# Shaping a helical minibinder against HypC

How do you grip a surface that mixes exposed hydrophobic side chains with polar loop backbone? A binder has to cover the first without leaving the second short of hydrogen bonds. That is the problem posed by this site on the hydrogenase isoenzymes formation protein HypC from Mobiluncus mulieris.

Target sequence: MCVGVPCRILSIGDGPMPMGRIDVVGQIQDVCLAYVPEAKVGDYVLIQNGFAMSLLTVEEAEQSLETWVDLGMVEPEILAQAKGADEAVLARSIF

Starting minibinder, 63 residues: SRAERKAEFRRRQRAFKRVLREARAKGDDAAVEEIRRFFLEQEEIFGMGEEDVDPELLDDLYN

A model of the two together, with the target as the first chain:
């Protein structure tokens, strides 16, 4: 059974059709964001058939990406990008 | 399941109706065409035909 890979939102259009450009495991795609209007650039989403279905927390995205990297289906650099963003946020909160 | 797929397609139709009405209200013909193309892709992905599409949405898509 296939489990969806978390995908990062790269940019969000400002037209009446709420589209986002999403990095789907190294391939840029346009995805409809109508179900997740609160989504922002840098957020991670699960995609099904051209729609973002849900917004993931950073922790959920990291845990999922770790699994996909362990399975050899996602490049380790994608996980590192997610962890780098998370660590930057935590460092600012502590200090 | 077949019921879950049909329910999701119906949910997407509601989203398409909203965005299409907004594009038409602005007179944005390019947006209407783009929305139509994206909907046709969704129809094909879900294995649906015109009989599965809300008649009101069909009218908004083409008229």
């Amino acid at each position: 059974m296939c489990v969806g890979v978390p995908c990062r939102i790269l940019s969000i259009g400002d037209g009446p059709m709420p589209m986002g450009r999403i990095d789907v495991v190294g391939q840029i795609q346009d995805v409809c964001l109508a179900y997740v209007p609160e989504a922002k650039v840098g957020d991670y989403v699960l995609i099904q058939n051209g729609f973002a279905m849900s917004l993931l927390t950073v922790e959920e995205a990291e845990q999922s990406l770790e699994t996909w990297v362990d399975l050899g289906m996602v490049e380790p650099e994608i996980l590192a990008q997610a962890k780098g963003a998370d660590e930057a946020v935590l460092a600012r909160s502590i200090f | 399941s077949r019921a879950e797929r049909k329910a999701e397609f119906r949910r997407r139709q509601r989203a398409f109706k909203r965005v299409l009405r907004e594009a038409r209200a602005k007179g944005d013909d390019a947006a209407v065409e783009e929305i139509r193309r994206f909907f046709l892709e969704q129809e094909e992905i879900f294995g649906m035909g015109e009989e599965d599409v809300d008649p009101e949405l069909l009218d908004d898509l083409y008229n």

All structures and binding outcomes here are computed, and none comes from an experiment.

The binder meets the site with its first two helices. Each variant is compared with the template, meaning the best design up to that point. Substituted positions always belong to the binder.

## 1. Position 15

In this binder, A to V at position 15 is predicted to boost binding greatly. The alanine, on helix 1, only grazes target A34, whereas valine rests against both A34 and F51. Its extra methyl groups probably fill a hydrophobic gap, outweighing the loss of a backbone hydrogen bond between binder R12 and target Y35. This variant becomes the template.

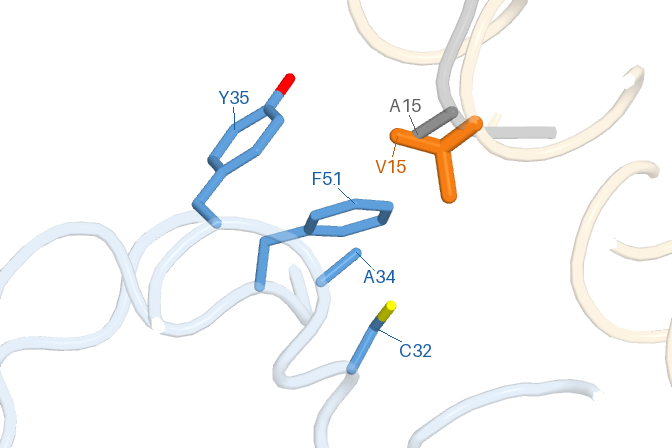
A to V at position 15, with the old side chain gray, the new one orange, and target C32, A34, Y35 and F51 blue. Only one of the repeated predictions is pictured each time, with dashes for its possible hydrogen bonds; a bond that most other predictions lack is treated as absent in the text.

## 2. Position 11

After R to L at position 11, the binder is expected to lose affinity relative to the template. The helix 1 arginine lies against target Y35, which leucine hardly reaches, and binder E8 also stops nestling against that ring. A shorter, branched side chain seems a poor match here, so R11 stays.

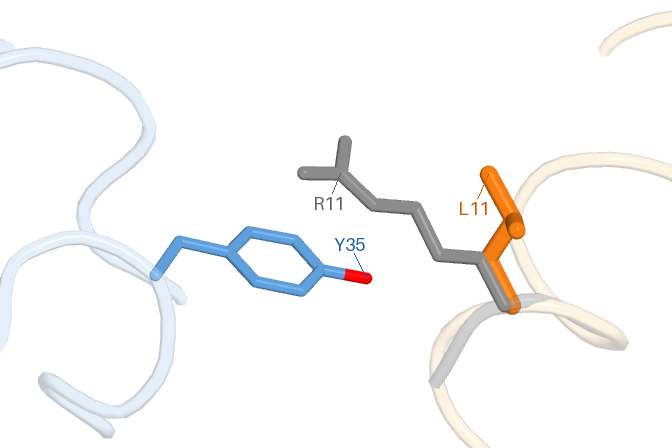
R to L at position 11, beside target Y35.

## 3. Position 15

Between the template and the variant with N replacing V at position 15, the better predicted binder is the template, by far. Valine contacts target A34 and F51, but the asparagine variant cannot be placed reliably. The residues are similar in size, so the likely cost is burying a polar amide against nonpolar neighbors.

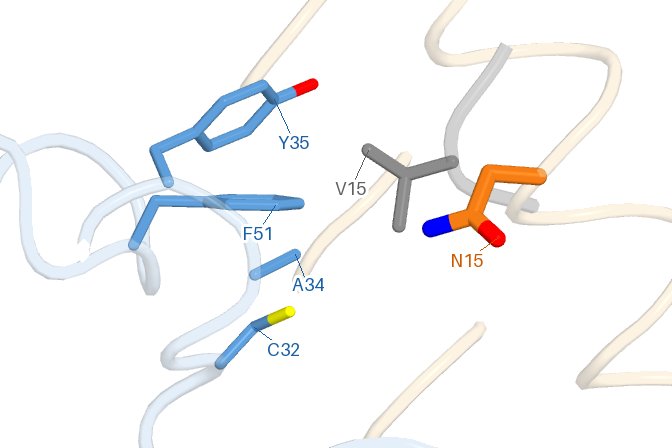
V to N at position 15, with target C32, A34, Y35 and F51.

## 4. Position 12

According to the model, R to I at position 12 likely diminishes binding sharply. From helix 1, arginine hydrogen-bonds to the backbone of target Q48 and N49 and leans on N49 and F51. Isoleucine has neither the reach nor the side-chain donors, which may explain why no dependable complex emerges.

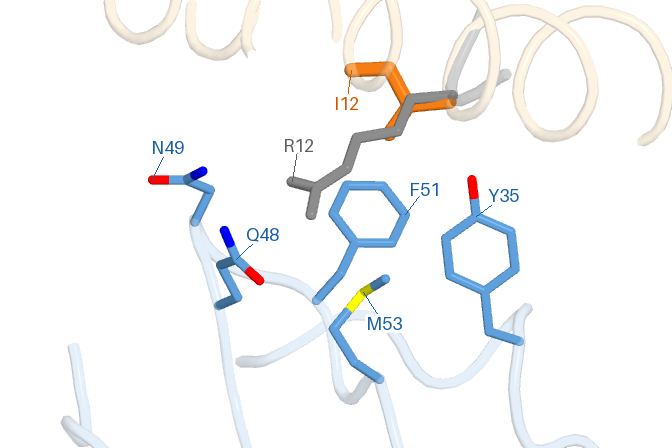
R to I at position 12, with target Y35, Q48, N49, F51 and M53.

## 5. Position 29

In this binder, D to P at position 29 leaves predicted binding essentially unaltered. Neither residue keeps any lasting contact with the target. Proline is often tolerated near the start of a helix, as it appears to be in helix 2. The template is unchanged.

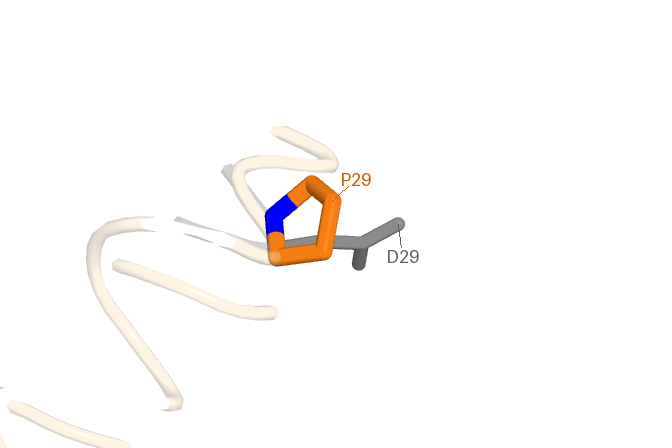
D to P at position 29, with no target residue near enough to draw.

## 6. Positions 19, 29 and 60

After V to Y at position 19, D to P at position 29 and D to L at position 60, the binder shows a computed gain in affinity. On helix 1, valine touches target P16 and M17, while tyrosine covers M17 and P18. Position 29 and position 60, on helix 3, have no persistent target contacts before or after.

Elsewhere, binder V15 picks up target Y35, and binder E34 and I35 reach target P16 as binder A23 leaves it. An aromatic ring against proline and methionine is a plausible source of the gain, but its effect is not isolated. All three substitutions enter the template.

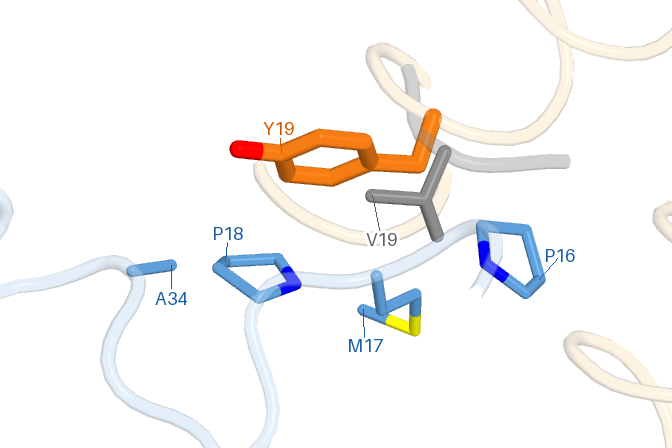
V to Y at position 19, with target P16, M17, P18 and A34.

## 7. Positions 12, 42 and 47

This variant combines R to F at position 12, Q to A at position 42 and G to D at position 47. Of the two designs, the template is predicted to bind far better. Binder R12 and Q42 both hydrogen-bond to the backbone of target N49 and touch F51, while loop position 47 has no regular partner. Phenylalanine and alanine side chains cannot supply those bonds, and the variant's placement is uncertain.

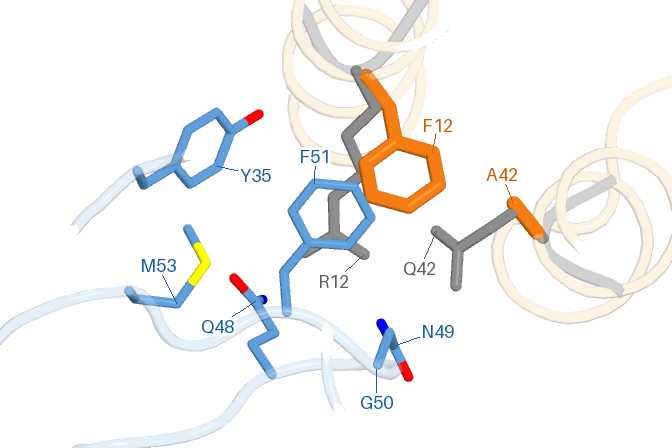
R to F at position 12 and Q to A at position 42, laid onto the template's pose near target Q48, N49, G50 and F51.

## 8. Positions 8, 19 and 34

The model suggests that E to L at position 8, Y to A at position 19 and E to I at position 34 together greatly diminish binding. L8 gives up glutamate's hydrogen bond and contact with target Y35, merely brushing Q48 and N49, and binder R11 loses that tyrosine too. Binder A19 keeps target M17 but not P18, and binder I34 lets go of target P16. Losses at both ends of the interface probably add up.

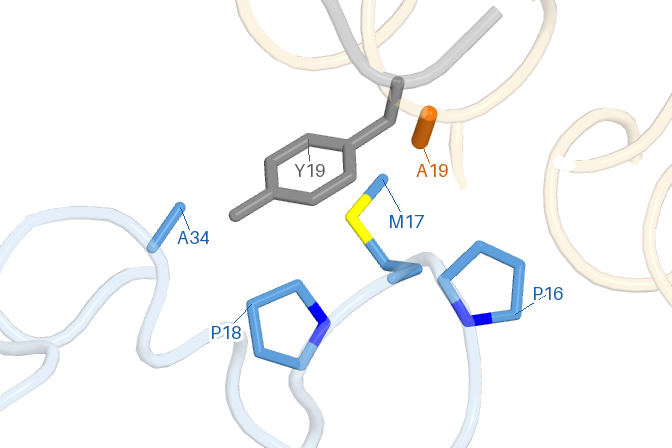
Y to A at position 19, with target P16, M17, P18 and A34.

## 9. Position 19

In this binder, Y to R at position 19 makes little difference to modelled binding. Arginine still covers target M17 and P18 and adds a hydrogen bond to the P16 backbone. Meanwhile binder V15 loses target Y35 and F51, possibly cancelling that benefit. The template keeps Y19.

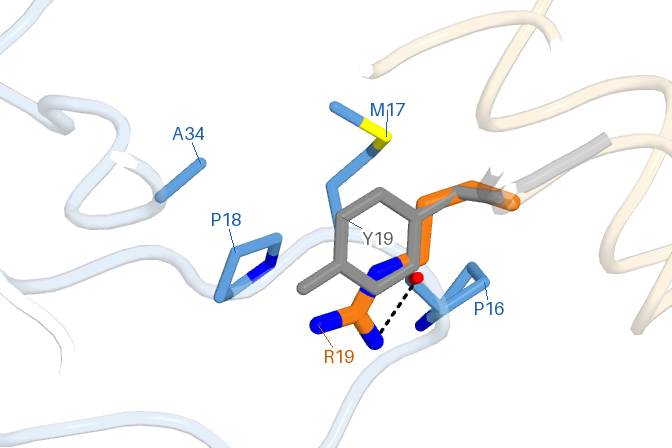
Y to R at position 19, with target P16, M17, P18 and A34.

## 10. Position 38

After F to V at position 38, predicted affinity is about level with the template. The helix 2 phenylalanine spans target M17, M19, C32 and F51, while valine reaches only M17. The contacts do not explain why this costs so little. F38 is retained.

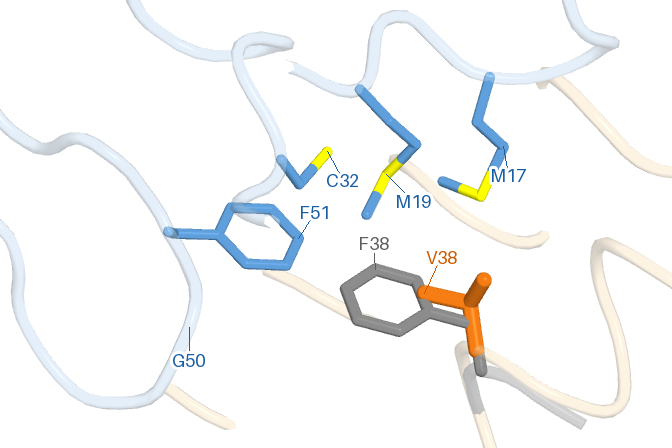
F to V at position 38, with target M17, M19, C32, G50 and F51.

## 11. Positions 8, 12 and 38

Set against a variant with E to D at position 8, R to I at position 12 and F to P at position 38, the template is much the better predicted binder. The variant has no trustworthy binding geometry. Isoleucine at 12 is damaging alone in variant 4. Shortening the acid that bonds to target Y35 and putting proline inside helix 2 could compound that.

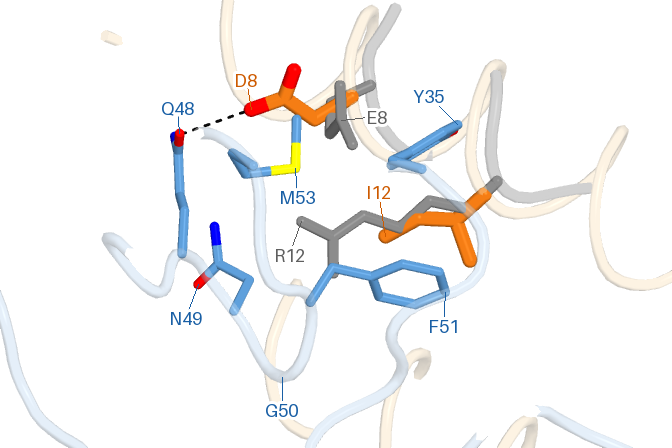
R to I at position 12 and E to D at position 8, near target Y35, Q48, N49 and F51.

## 12. Position 34

From what the model says, E to F at position 34 likely has little effect on binding. Glutamate on helix 2 touches target P16, and phenylalanine extends that to M17 and M19. The broader hydrophobic coverage brings no clear reward, for reasons the contacts leave open. E34 stays.

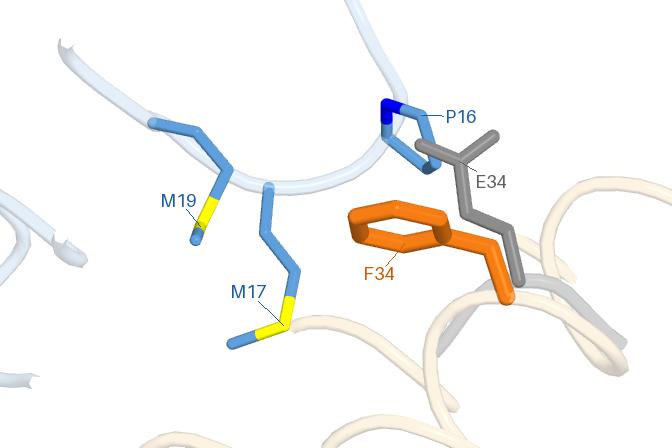
E to F at position 34, with target P16, M17 and M19.

## 13. Positions 12, 31 and 34

In this binder, R to F at position 12, A to Y at position 31 and E to I at position 34 strongly reduce predicted binding. In the template, A31 and E34 both sit against target P16, but the variant's contacts cannot be assigned reliably. Losing arginine's bonds to the target backbone is a likely cause, although a bulky tyrosine might also crowd that proline.

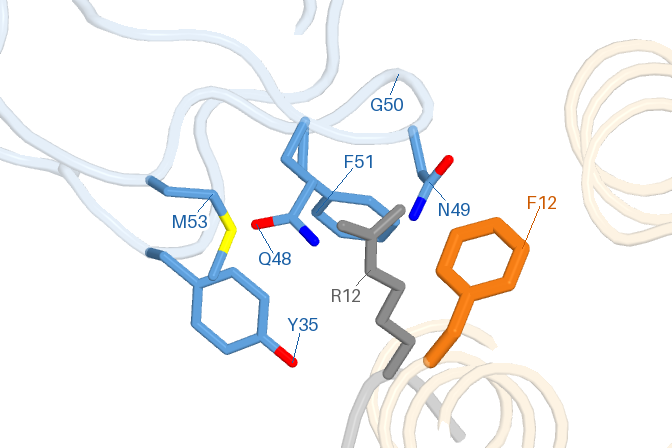
R to F at position 12, near target Y35, Q48, N49 and F51.

## 14. Positions 12, 19 and 42

After R to A at position 12, Y to R at position 19 and Q to E at position 42, expect a large loss in affinity, with no convincing modelled complex. R19 is tolerated alone, so suspicion falls on the other two. Alanine removes arginine's donors, and glutamate, unlike glutamine, cannot ordinarily donate a hydrogen bond to the backbone of target N49.

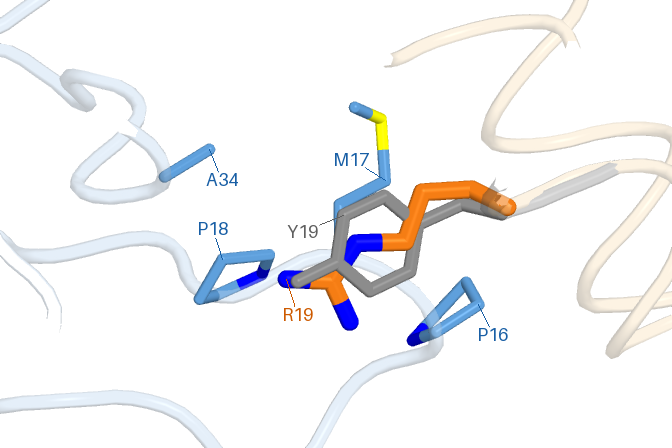
Y to R at position 19, laid onto the template's pose with target P16, M17, P18 and A34.

## 15. Position 11

Between the template and the variant carrying R to K at position 11, neither is clearly the better predicted binder. Lysine lies against target Y35 as arginine does. Given leucine's result, a long, flexible cation seems to suit this aromatic ring. The template keeps R11.

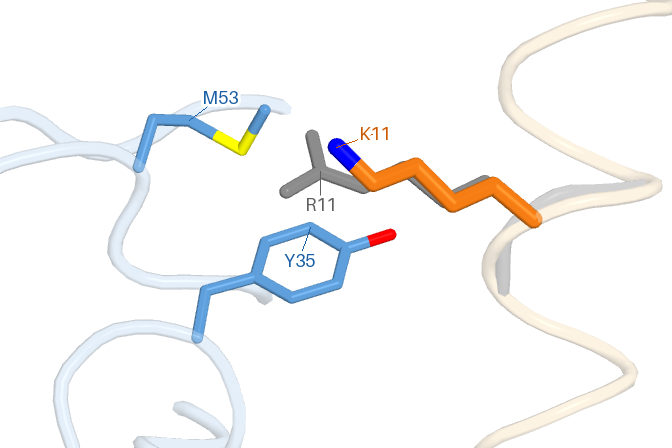
R to K at position 11, with target Y35 and M53.

## 16. Positions 16, 38 and 42

By the model's account, F to V at position 16, F to D at position 38 and Q to Y at position 42 likely weaken binding severely. All three original residues touch target F51, and both phenylalanines also meet target M17. The variant finds no well-defined fit. Lost aromatic coverage, a charge facing nonpolar surface and removal of glutamine's hydrogen bond could each contribute.

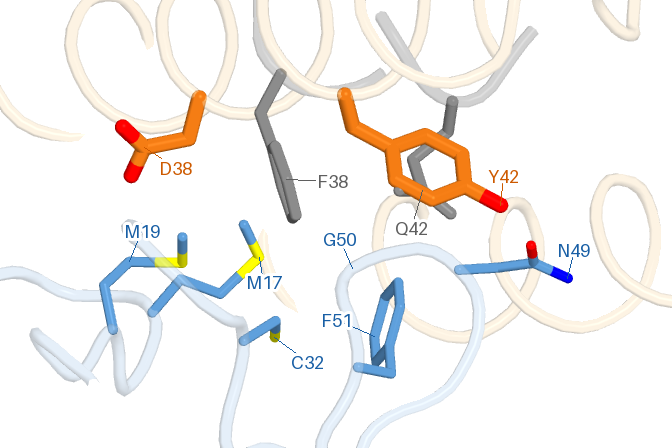
Q to Y at position 42 and F to D at position 38, near target M17, C32, N49 and F51.

## 17. Positions 8, 35 and 38

In this binder, E to F at position 8, I to W at position 35 and F to V at position 38 cut predicted binding steeply, leaving the arrangement of the complex in doubt. V38 is tolerated alone, which points toward the others or the combination. Phenylalanine cannot keep glutamate's hydrogen bond to target Y35, and tryptophan may be too large where binder I35 meets target P16 and M17.

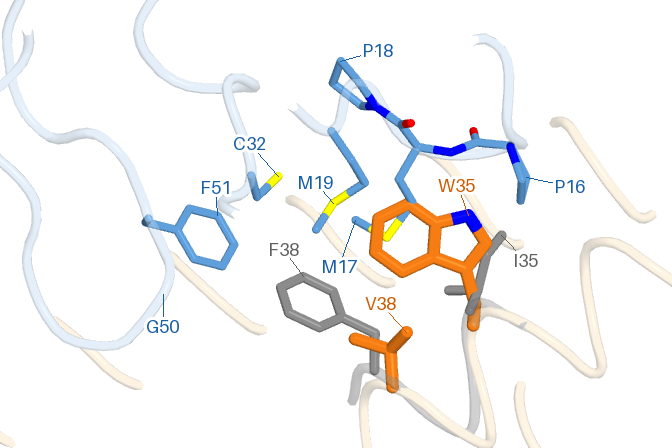
F to V at position 38 and I to W at position 35, laid onto the template's pose near target P16, M17, C32 and F51.

## 18. Position 15

After V to M at position 15, computed affinity falls far below the template's. Methionine still contacts target A34 and F51 but loses Y35. Hydrophobicity alone is apparently insufficient, and the long, flexible chain probably fits this space less well than compact valine.

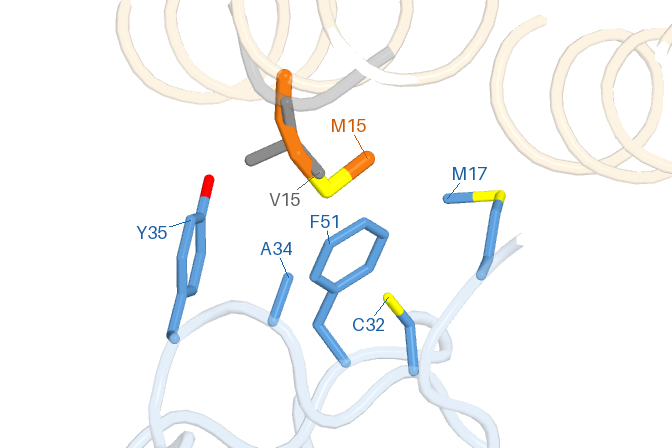
V to M at position 15, with target M17, C32, A34, Y35 and F51.

## 19. Positions 15, 34 and 42

Compared with a variant bearing V to F at position 15, E to L at position 34 and Q to I at position 42, the template is predicted to bind far better. The binder shifts on the target. F15 meets target P37 instead of A34, Y35 and F51; L34 trades target P16 for M17; and I42 leaves target N49 and F51 for Y35.

Binder R12 loses its bond to target Q48, instead lying against Y35, bonding to its backbone and forming a salt bridge with target E38. Target Y35 also loses its hydrogen bond to binder E8 and its contact with binder R11. An oversized ring at 15 may drive the shift, though it is not tested alone.

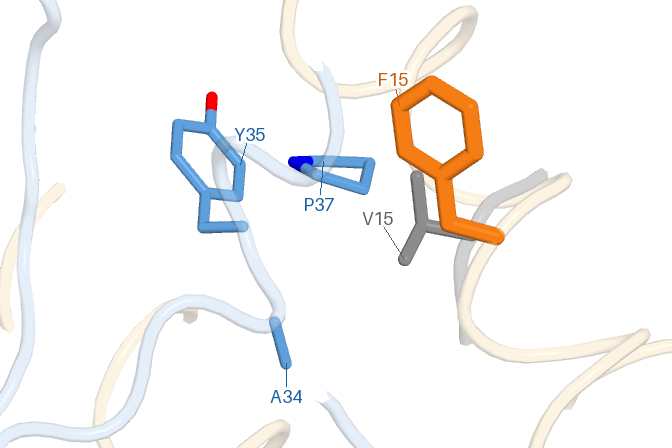
V to F at position 15, with the old binder laid onto the new pose beside target A34, Y35 and P37.

## What this target wants

The best design overall is variant 6, which carries V15, Y19, P29 and L60 and is predicted to bind far better than the start, in a confidently modelled complex.

Final sequence: SRAERKAEFRRRQRVFKRYLREARAKGDPAAVEEIRRFFLEQEEIFGMGEEDVDPELLDLLYN

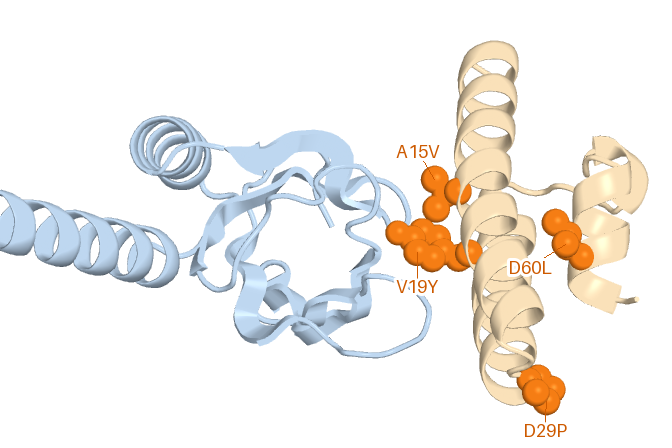
The whole final complex, with the target pale blue, the binder pale orange and side chains that differ from the start as orange spheres.

The predictions favor a compact hydrophobic residue at binder position 15, facing target A34, Y35 and F51. Valine does much better there than smaller alanine, polar asparagine or longer methionine. They also favor arginine at 12, bonding to the backbone of target Q48 and N49, since every variant lacking it fares far worse. Binder Q42 bonds to the same stretch, E8 to target Y35, and binder F16 and I35 cover target M17, although these four are changed only in combinations.

At binder position 11, arginine or lysine is preferred over leucine beside target Y35. At 19, either tyrosine or arginine can span target M17 and P18. Positions 34 and 38 allow some latitude, accepting phenylalanine and valine respectively. On this computed evidence, avoid bulk or polarity at 15, and avoid trading hydrogen bonds to the target backbone for extra hydrophobic surface.